# Mutations in a minibinder against a Klebsiella pneumoniae AraC family transcriptional regulator

Target sequence: MRDALFDLCRRFADAHVDSSGVAVTPVPGITLVRALHPGDLQAAIARPLVAMLLQGRKSVTTGLASFDYGPGEAMVIAADVATTSQITEASQRFPYYALVLELDLAILRELQEAGPSRAG

Starting binder sequence: DELEAVMDRLLAAARADGDEIAVLPFDDDVEVEDGDDDEEFARVARSVFVRLARRLLERRRRR

Folding the sequences together gives this model.
């Protein structure tokens, strides 16, 4: 029963994604990700972020732990962490969708200054 | 403003605890209203992130 949030995010992502499957949103620091296929393993130093998974599945491994998460679950990374990640369920019929917020202090300051609904 | 405040608290709490990664369910119960899609998206997106951050802060108090 996630029709309203999922439908909103899907419509927005489908209208705005670039060739890499990333859609910039009106809220600085918030992006949408769409994938039409499972991905290769990606190694990176993840910066602080929150990723809410709306459809599909993703696997993330750190040096000490492995996390597999799906629709209705969020991953919160609160520090710079070396990760290996992979979108593990995605297809053209049922694409992977995720809503992501970067928690970097510089981005948070930009949200505070630029705020789309600030009355001041 | 609310999003910014709660994210500041989340980052501060994570640094104090040394908790680097968590997976948890999020609350997707939202109302989507007629109007400008950009404004509606921004309102909904901010709301769901605020609710998640508050839940994380609450979980830390219960540790």
């Amino acid at each position: 029963m996630r029709d309203a949030l999922f439908d909103l995010c899907r419509r927005f992502a489908d209208a705005h994604v670039d060739s890499s499957g990333v859609a910039v949103t009106p809220v600085p620091g918030i992006t949408l990700v769409r994938a039409l296929h499972p991905g290769d393993l990606q190694a990176a130093i993840a910066r602080p972020l929150v990723a809410m998974l709306l459809q599909g599945r993703k696997s993330v491994t750190t040096g000490l732990a492995s996390f597999d998460y799906g629709p209705g679950e969020a991953m919160v990374i609160a520090a710079d962490v070396a990760t290996t990640s992979q979108i593990t369920e995605a297809s053209q019929r049922f694409p992977y969708y995720a809503l992501v917020l970067e928690l970097d202090l510089a981005i948070l300051r930009e949200l505070q200054e630029a705020g789309p609904s600030r009355a001041g | 403003d609310e999003l910014e405040a709660v994210m500041d608290r989340l980052l501060a709490a994570a640094r104090a605890d040394g908790d680097e990664i968590a997976v948890l369910p999020f609350d997707d119960d939202v109302e989507v209203e007629d109007g400008d899609d950009d404004e509606e998206f921004a309102r909904v997106a901010r709301s769901v992130f605020v609710r998640l951050a508050r839940r994380l802060l609450e979980r830390r108090r219960r540790r």

All structures and binding effects described here are computational predictions, which only experiments could confirm.

## The loop after the binder's strand and its neighbours

The variant F26→L + V44→L ranks far lower than the parent sequence, which at this point is the starting design. In the parent, binder F26 lies against target M52, L53, L54, G72, E73 and A74 and forms a backbone hydrogen bond with G72, while binder V44, in the second helix, meets target L8. The variant has no reliably modelled binding arrangement, so its contacts cannot be read. Losing the broad aromatic ring is a plausible cause, but either mutation could be responsible.

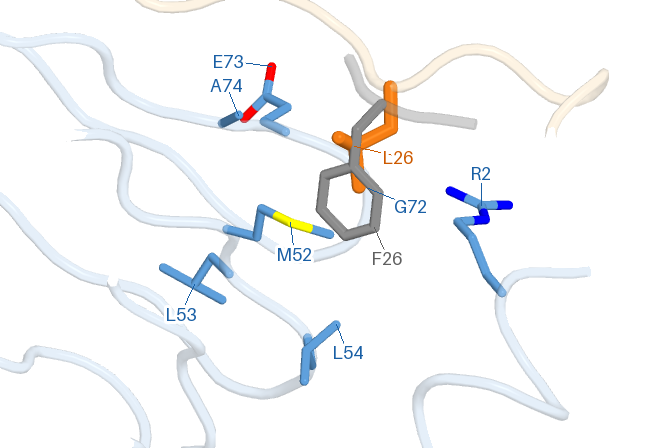
F26→L beside target M52, L53, L54, G72, E73 and A74, with the old side chain in gray, the new one in orange and target residues in blue. These views use one predicted model apiece and draw its polar contacts as dashes; the discussion ignores those that don't recur across predictions.

With V48→I, computed binding goes down. Both side chains reach from the binder's second helix to target L5 and M52, but the variant loses the contacts of binder D28 with target L5 and of binder V30 with target A4. The extra methyl group may crowd a snug site and nudge the neighbouring loop away.

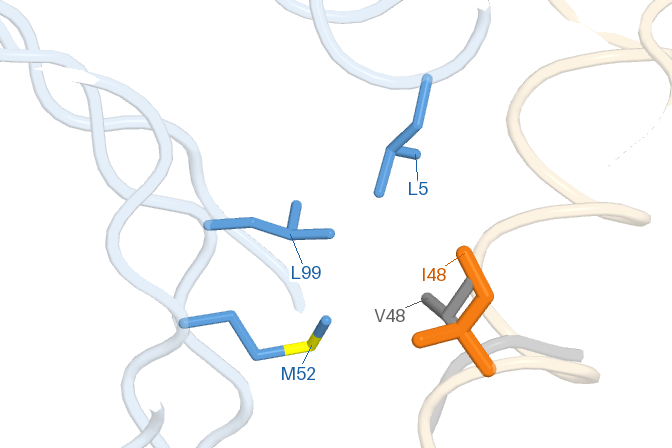
V48→I with target L5, M52 and L99.

P25→K + V30→F ranks about level with the parent sequence. Binder residue 25 only grazes target G72 and E73, whether it is proline or lysine. In the loop, F30 keeps valine's contact with target L5 and exchanges A4 for M52. Binder D34 and D38 gain polar interactions with target R11 and H16, respectively, while binder F26 leaves target L53 and L54. These gains and losses may cancel, and neither mutation is kept.

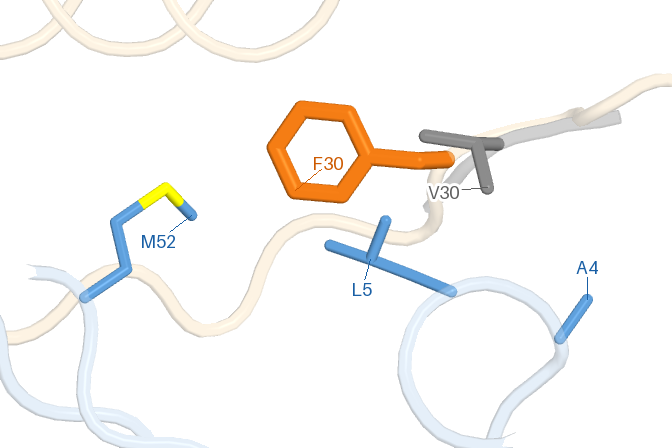
V30→F with target A4, L5 and M52.

F26→K on its own is predicted to bind more weakly. Of the patch that the ring covered, lysine touches only target G72, and the backbone hydrogen bond is gone. Binder D28 and V30 also lose contacts with target L5 and A4, respectively. A flexible, charged side chain appears to be a poor substitute for a flat ring on this largely nonpolar surface.

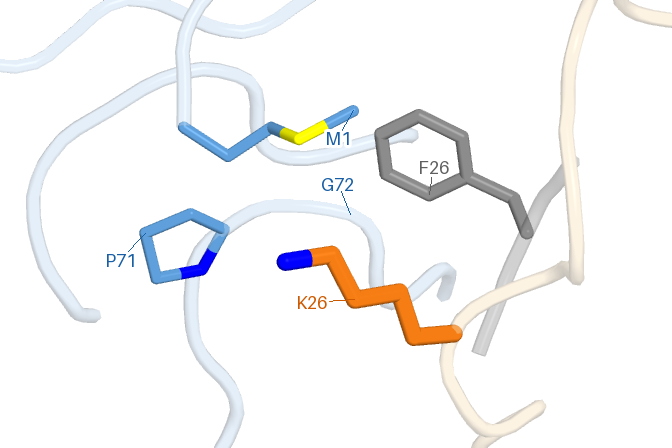
F26→K near target M1, P71 and G72, with the old binder superimposed on the new pose.

D28→Q leaves the ranking essentially unchanged. Glutamine rests against target L5 just as aspartate does, which suggests that this binder loop position does not need a negative charge. The parent sequence retains D28.

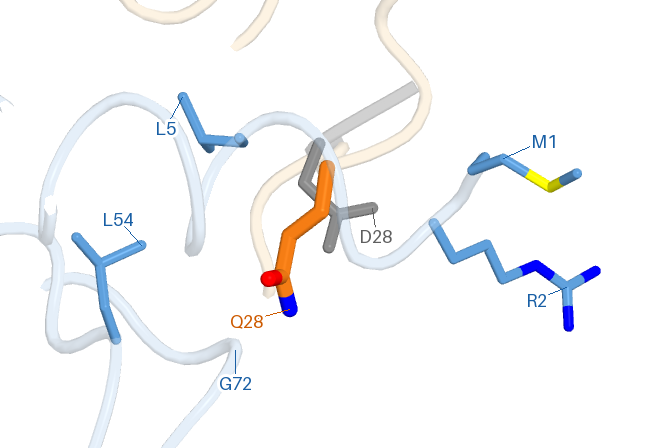
D28→Q with target M1, R2, L5, L54 and G72.

## The binder's strand and flanking helices

For I21→A + D28→R, computed binding stays about the same. On the binder's strand, I21 spans target T62, F67, M75, I77 and V81, whereas alanine reaches only F67. Binder residue 28 shifts from target L5 to G72. The contacts do not explain why so much lost packing costs so little; I21 may be dispensable, or arginine may compensate. Neither mutation is retained.

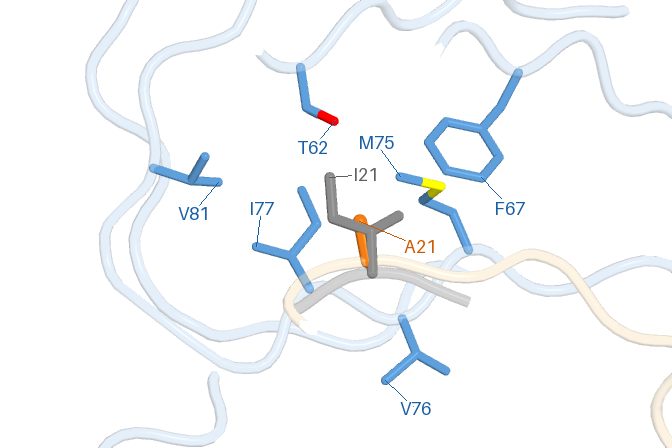
I21→A with target T62, F67, M75, V76, I77 and V81.

L11→I + V23→Y ranks worse than the parent sequence. Residue 11, in the binder's first helix, keeps its contact with target L103. On the strand, V23 fits against target F67, Y69, E73 and M75, but tyrosine merely brushes A74 and M75. Binder F26 also loses its packing with target L53, L54 and G72. Tyrosine may be too bulky for the valine site, although a contribution from I11 cannot be excluded.

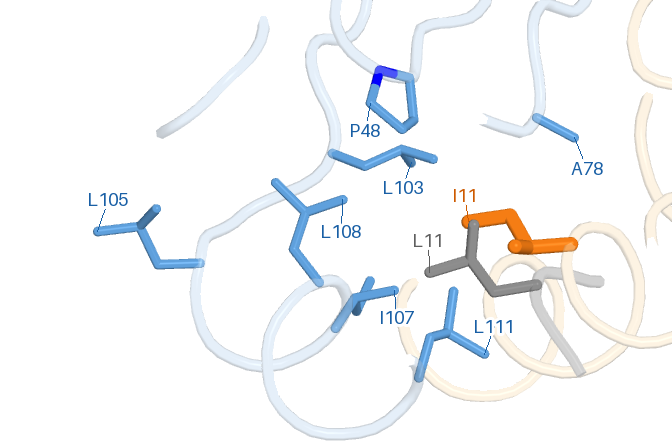
L11→I with target P48, A78, L103, L108 and nearby residues.

L52→K ranks far lower. In the binder's second helix, leucine sits against target M52, while lysine finds no lasting partner. Binder V30, F41 and F49 also lose contacts with target A4, P26 and V100, respectively, even though binder D38 gains contacts with target F12 and H16. The likely difficulty is placing a charge beside a hydrophobic sheet surface that offers nothing to neutralise it.

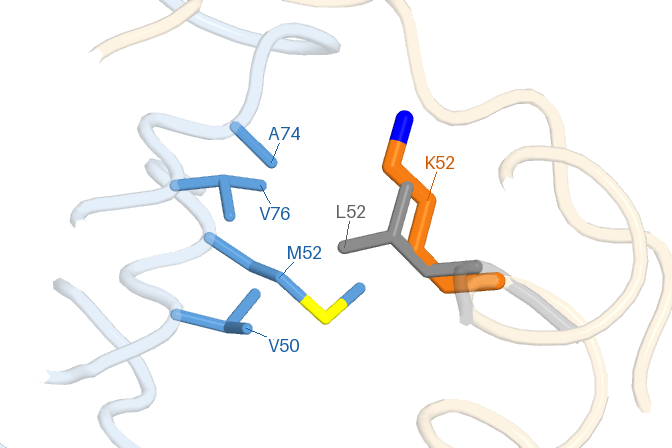
L52→K with target V50, M52, A74 and V76.

Computed binding drops sharply for L10→I + F26→M. Binder L10, in the first helix, has no persistent target contact in the parent, and the variant cannot be placed on the target with confidence. Methionine is hydrophobic but lacks the flat, rigid face of F26, and all the variants replacing that ring rank lower. Isoleucine could also disturb the binder's helix, so the size of the drop cannot be assigned to position 26 alone.

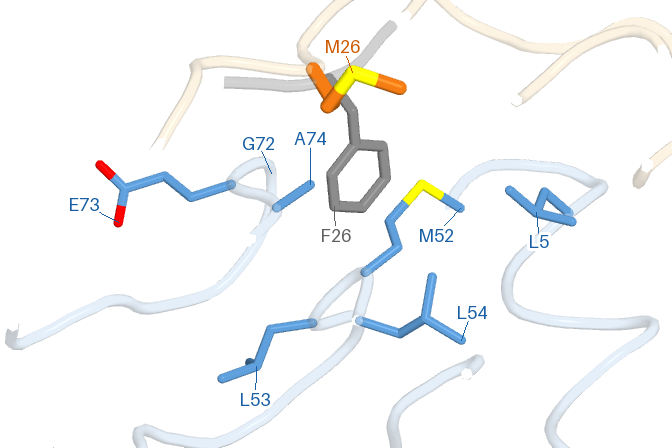
F26→M with target L5, M52, L53, L54, G72, E73 and A74.

## The binder's acidic loop and helix surfaces

G35→P ranks higher and becomes the new parent sequence. Glycine makes no consistent target contact, whereas proline lies against R11 on the target's N-terminal helix. The adjacent binder D36 gains a salt bridge to the same arginine, although binder F41 loses contact with target L99. Proline restricts the backbone and may hold this acidic loop in a shape that suits the positive charge.

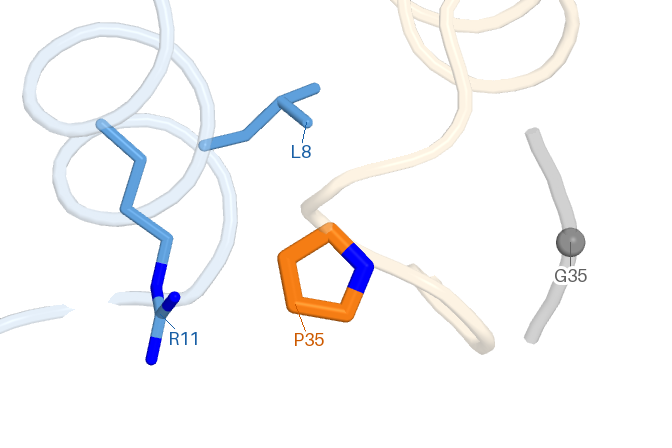
G35→P near target L8 and R11, with the old binder superimposed on the new pose.

A14→I + D28→R ranks much like the new parent sequence. In the binder's first helix, A14 scarcely reaches target A78, while isoleucine contacts both V76 and A78. Binder D28 touches target L5 but lies close to the like charge of target D3. Arginine instead forms a salt bridge with D3 and a hydrogen bond to the backbone of target L54. These apparently favourable contacts bring no clear gain, and the pair is not adopted.

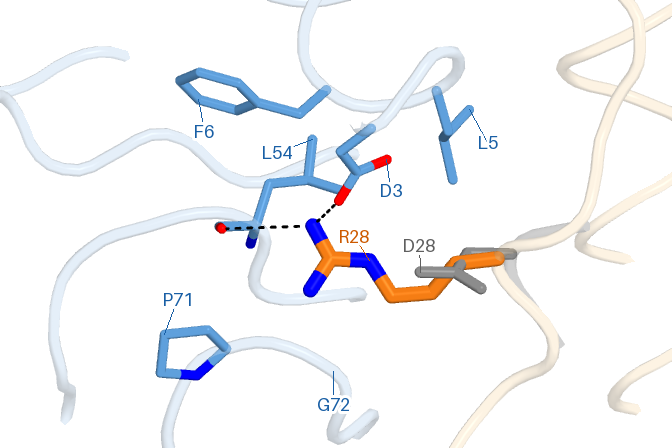
D28→R with target D3, L5, F6, L54, P71 and G72.

R62→A has no appreciable effect on computed binding. Neither side chain, near the end of the binder's second helix, makes a sustained contact with the target, which fits a position outside the interface. Binder E20 loses its contact with target A79 without evident cost, and R62 stays.

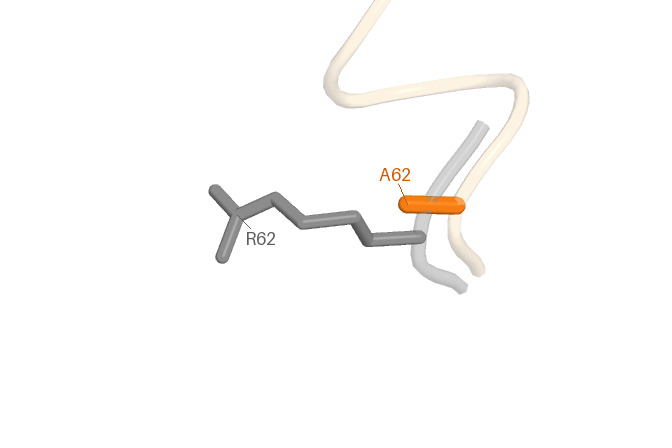
R62→A, with no target residue close enough to be drawn.

The combination A14→I + D28→R + V30→I also ties roughly with the parent sequence. Binder I14 again reaches target V76 and A78, and R28 again engages target D3 and the L54 backbone. Binder I30 keeps valine's contact with target L5 but loses A4. Adding V30→I therefore makes little difference to the earlier pair, and none of these mutations is carried forward here.

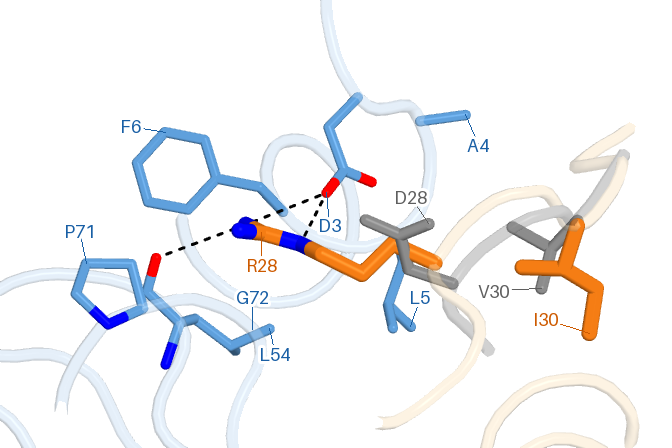
D28→R and V30→I with target D3, A4, L5, F6, L54, P71 and G72.

## The edge and face of the target's sheet

E4→L + A22→M + L24→I is predicted to bind more tightly, and all three mutations enter the parent sequence. In the binder's first helix, residue 4 moves from target L105 to I107 and E110. Binder residues 22 and 24 keep their backbone hydrogen bonds with target V76 and A74, respectively, and methionine adds side-chain packing against V76. Extra nonpolar contact around an intact strand pairing may account for the gain, but the individual contributions are not separated.

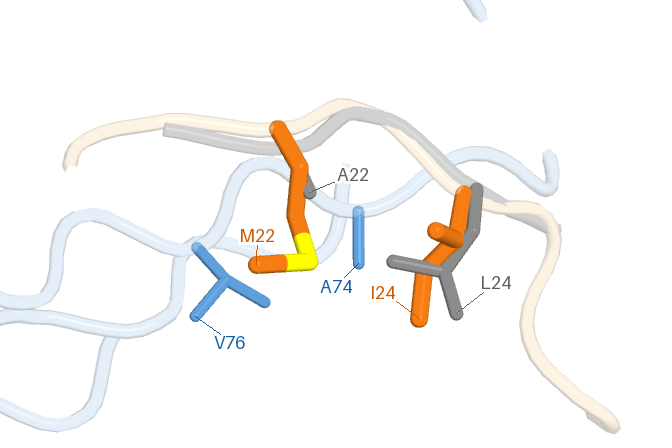
A22→M and L24→I with target A74 and V76.

With D28→R + L52→F, computed binding goes up, and this variant becomes the parent sequence. Binder R28 replaces the like-charge approach to target D3 with a salt bridge, and both touches target L54 and hydrogen bonds to its backbone. Where binder L52 meets only target M52, phenylalanine covers V50, M52, A74 and V76. Binder R15 also gains contact with target A78, while binder V23 loses target M75. Earlier variants containing R28 were level with their parents, so fuller coverage of the hydrophobic sheet is an attractive explanation, consistent with the poor result for lysine at 52. However, F52 is not tested alone, and the mutations may act together.

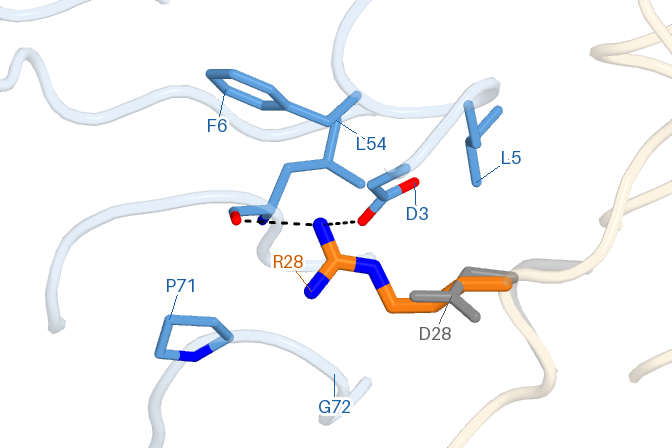
D28→R with target D3, L5, F6, L54, P71 and G72.

F49→W ranks far below the parent sequence. From the binder's second helix, F49 nestles among target I30, V50, M52, L99, V100 and L101. Tryptophan keeps V50 and L101 and reaches L103, but gives up the rest. The binder's first helix also changes partners, with L4 and M7 gaining target L108 and L4 leaving target A106. The larger indole probably cannot settle into the space that phenylalanine fills, so F49 is retained.

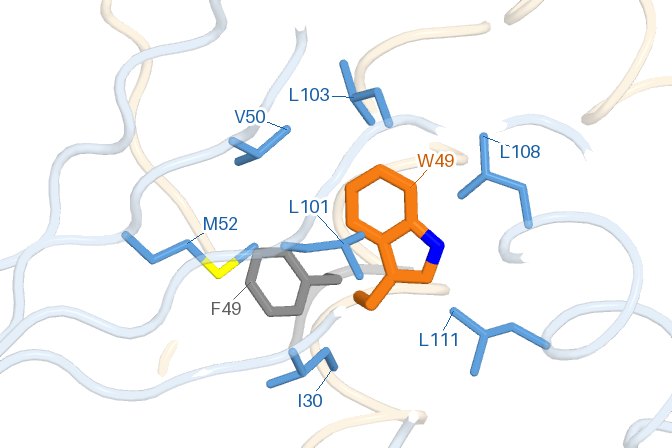
F49→W with target I30, V50, M52, L101, L103, L108 and L111.

## The complex and the target's preferences

The best design overall carries E4→L + A22→M + L24→I + D28→R + G35→P + L52→F. It ranks far higher than the starting design, and its interface is predicted with confidence.

Final binder sequence: DELLAVMDRLLAAARADGDEIMVIPFDRDVEVEDPDDDEEFARVARSVFVRFARRLLERRRRR

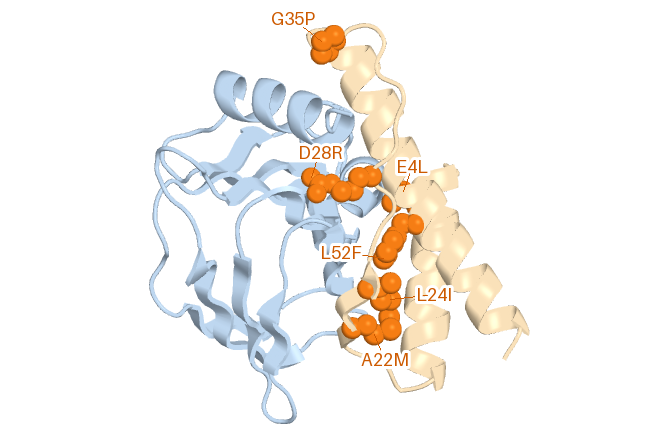
The whole final complex, with the target in pale blue, the binder in pale orange and side chains that differ from the start as orange spheres.

The predictions favour a binder that pairs a strand with the edge of the target's sheet and covers the adjoining hydrophobic face. The backbones of binder residues 20, 22, 24 and 26 hydrogen bond to target A78, V76, A74 and G72, respectively. Along this stretch, the higher-ranking designs keep a compact valine at 23 and phenylalanine at 26, against the patch around target M52 and G72.

On the binder's second helix, the favoured side chains are nonpolar and closely sized: valine at 48, phenylalanine at 49 and a hydrophobic residue at 52, where the best design has phenylalanine. Binder F41 packs among target L8, F12 and L32, and L3, L4, M7 and L11 cover the region from target L101 to A106, though none of these is tested alone.

Charged partners suit the rim. Proline at binder position 35 is favoured beside target R11, which pairs with D36. Arginine at 28 complements target D3, but has no demonstrated benefit of its own. The predictions argue against lysine at 26 or 52, isoleucine at 48 and tryptophan at 49. Less directly, they also discourage tyrosine at 23 and leucine or methionine in place of the ring at 26.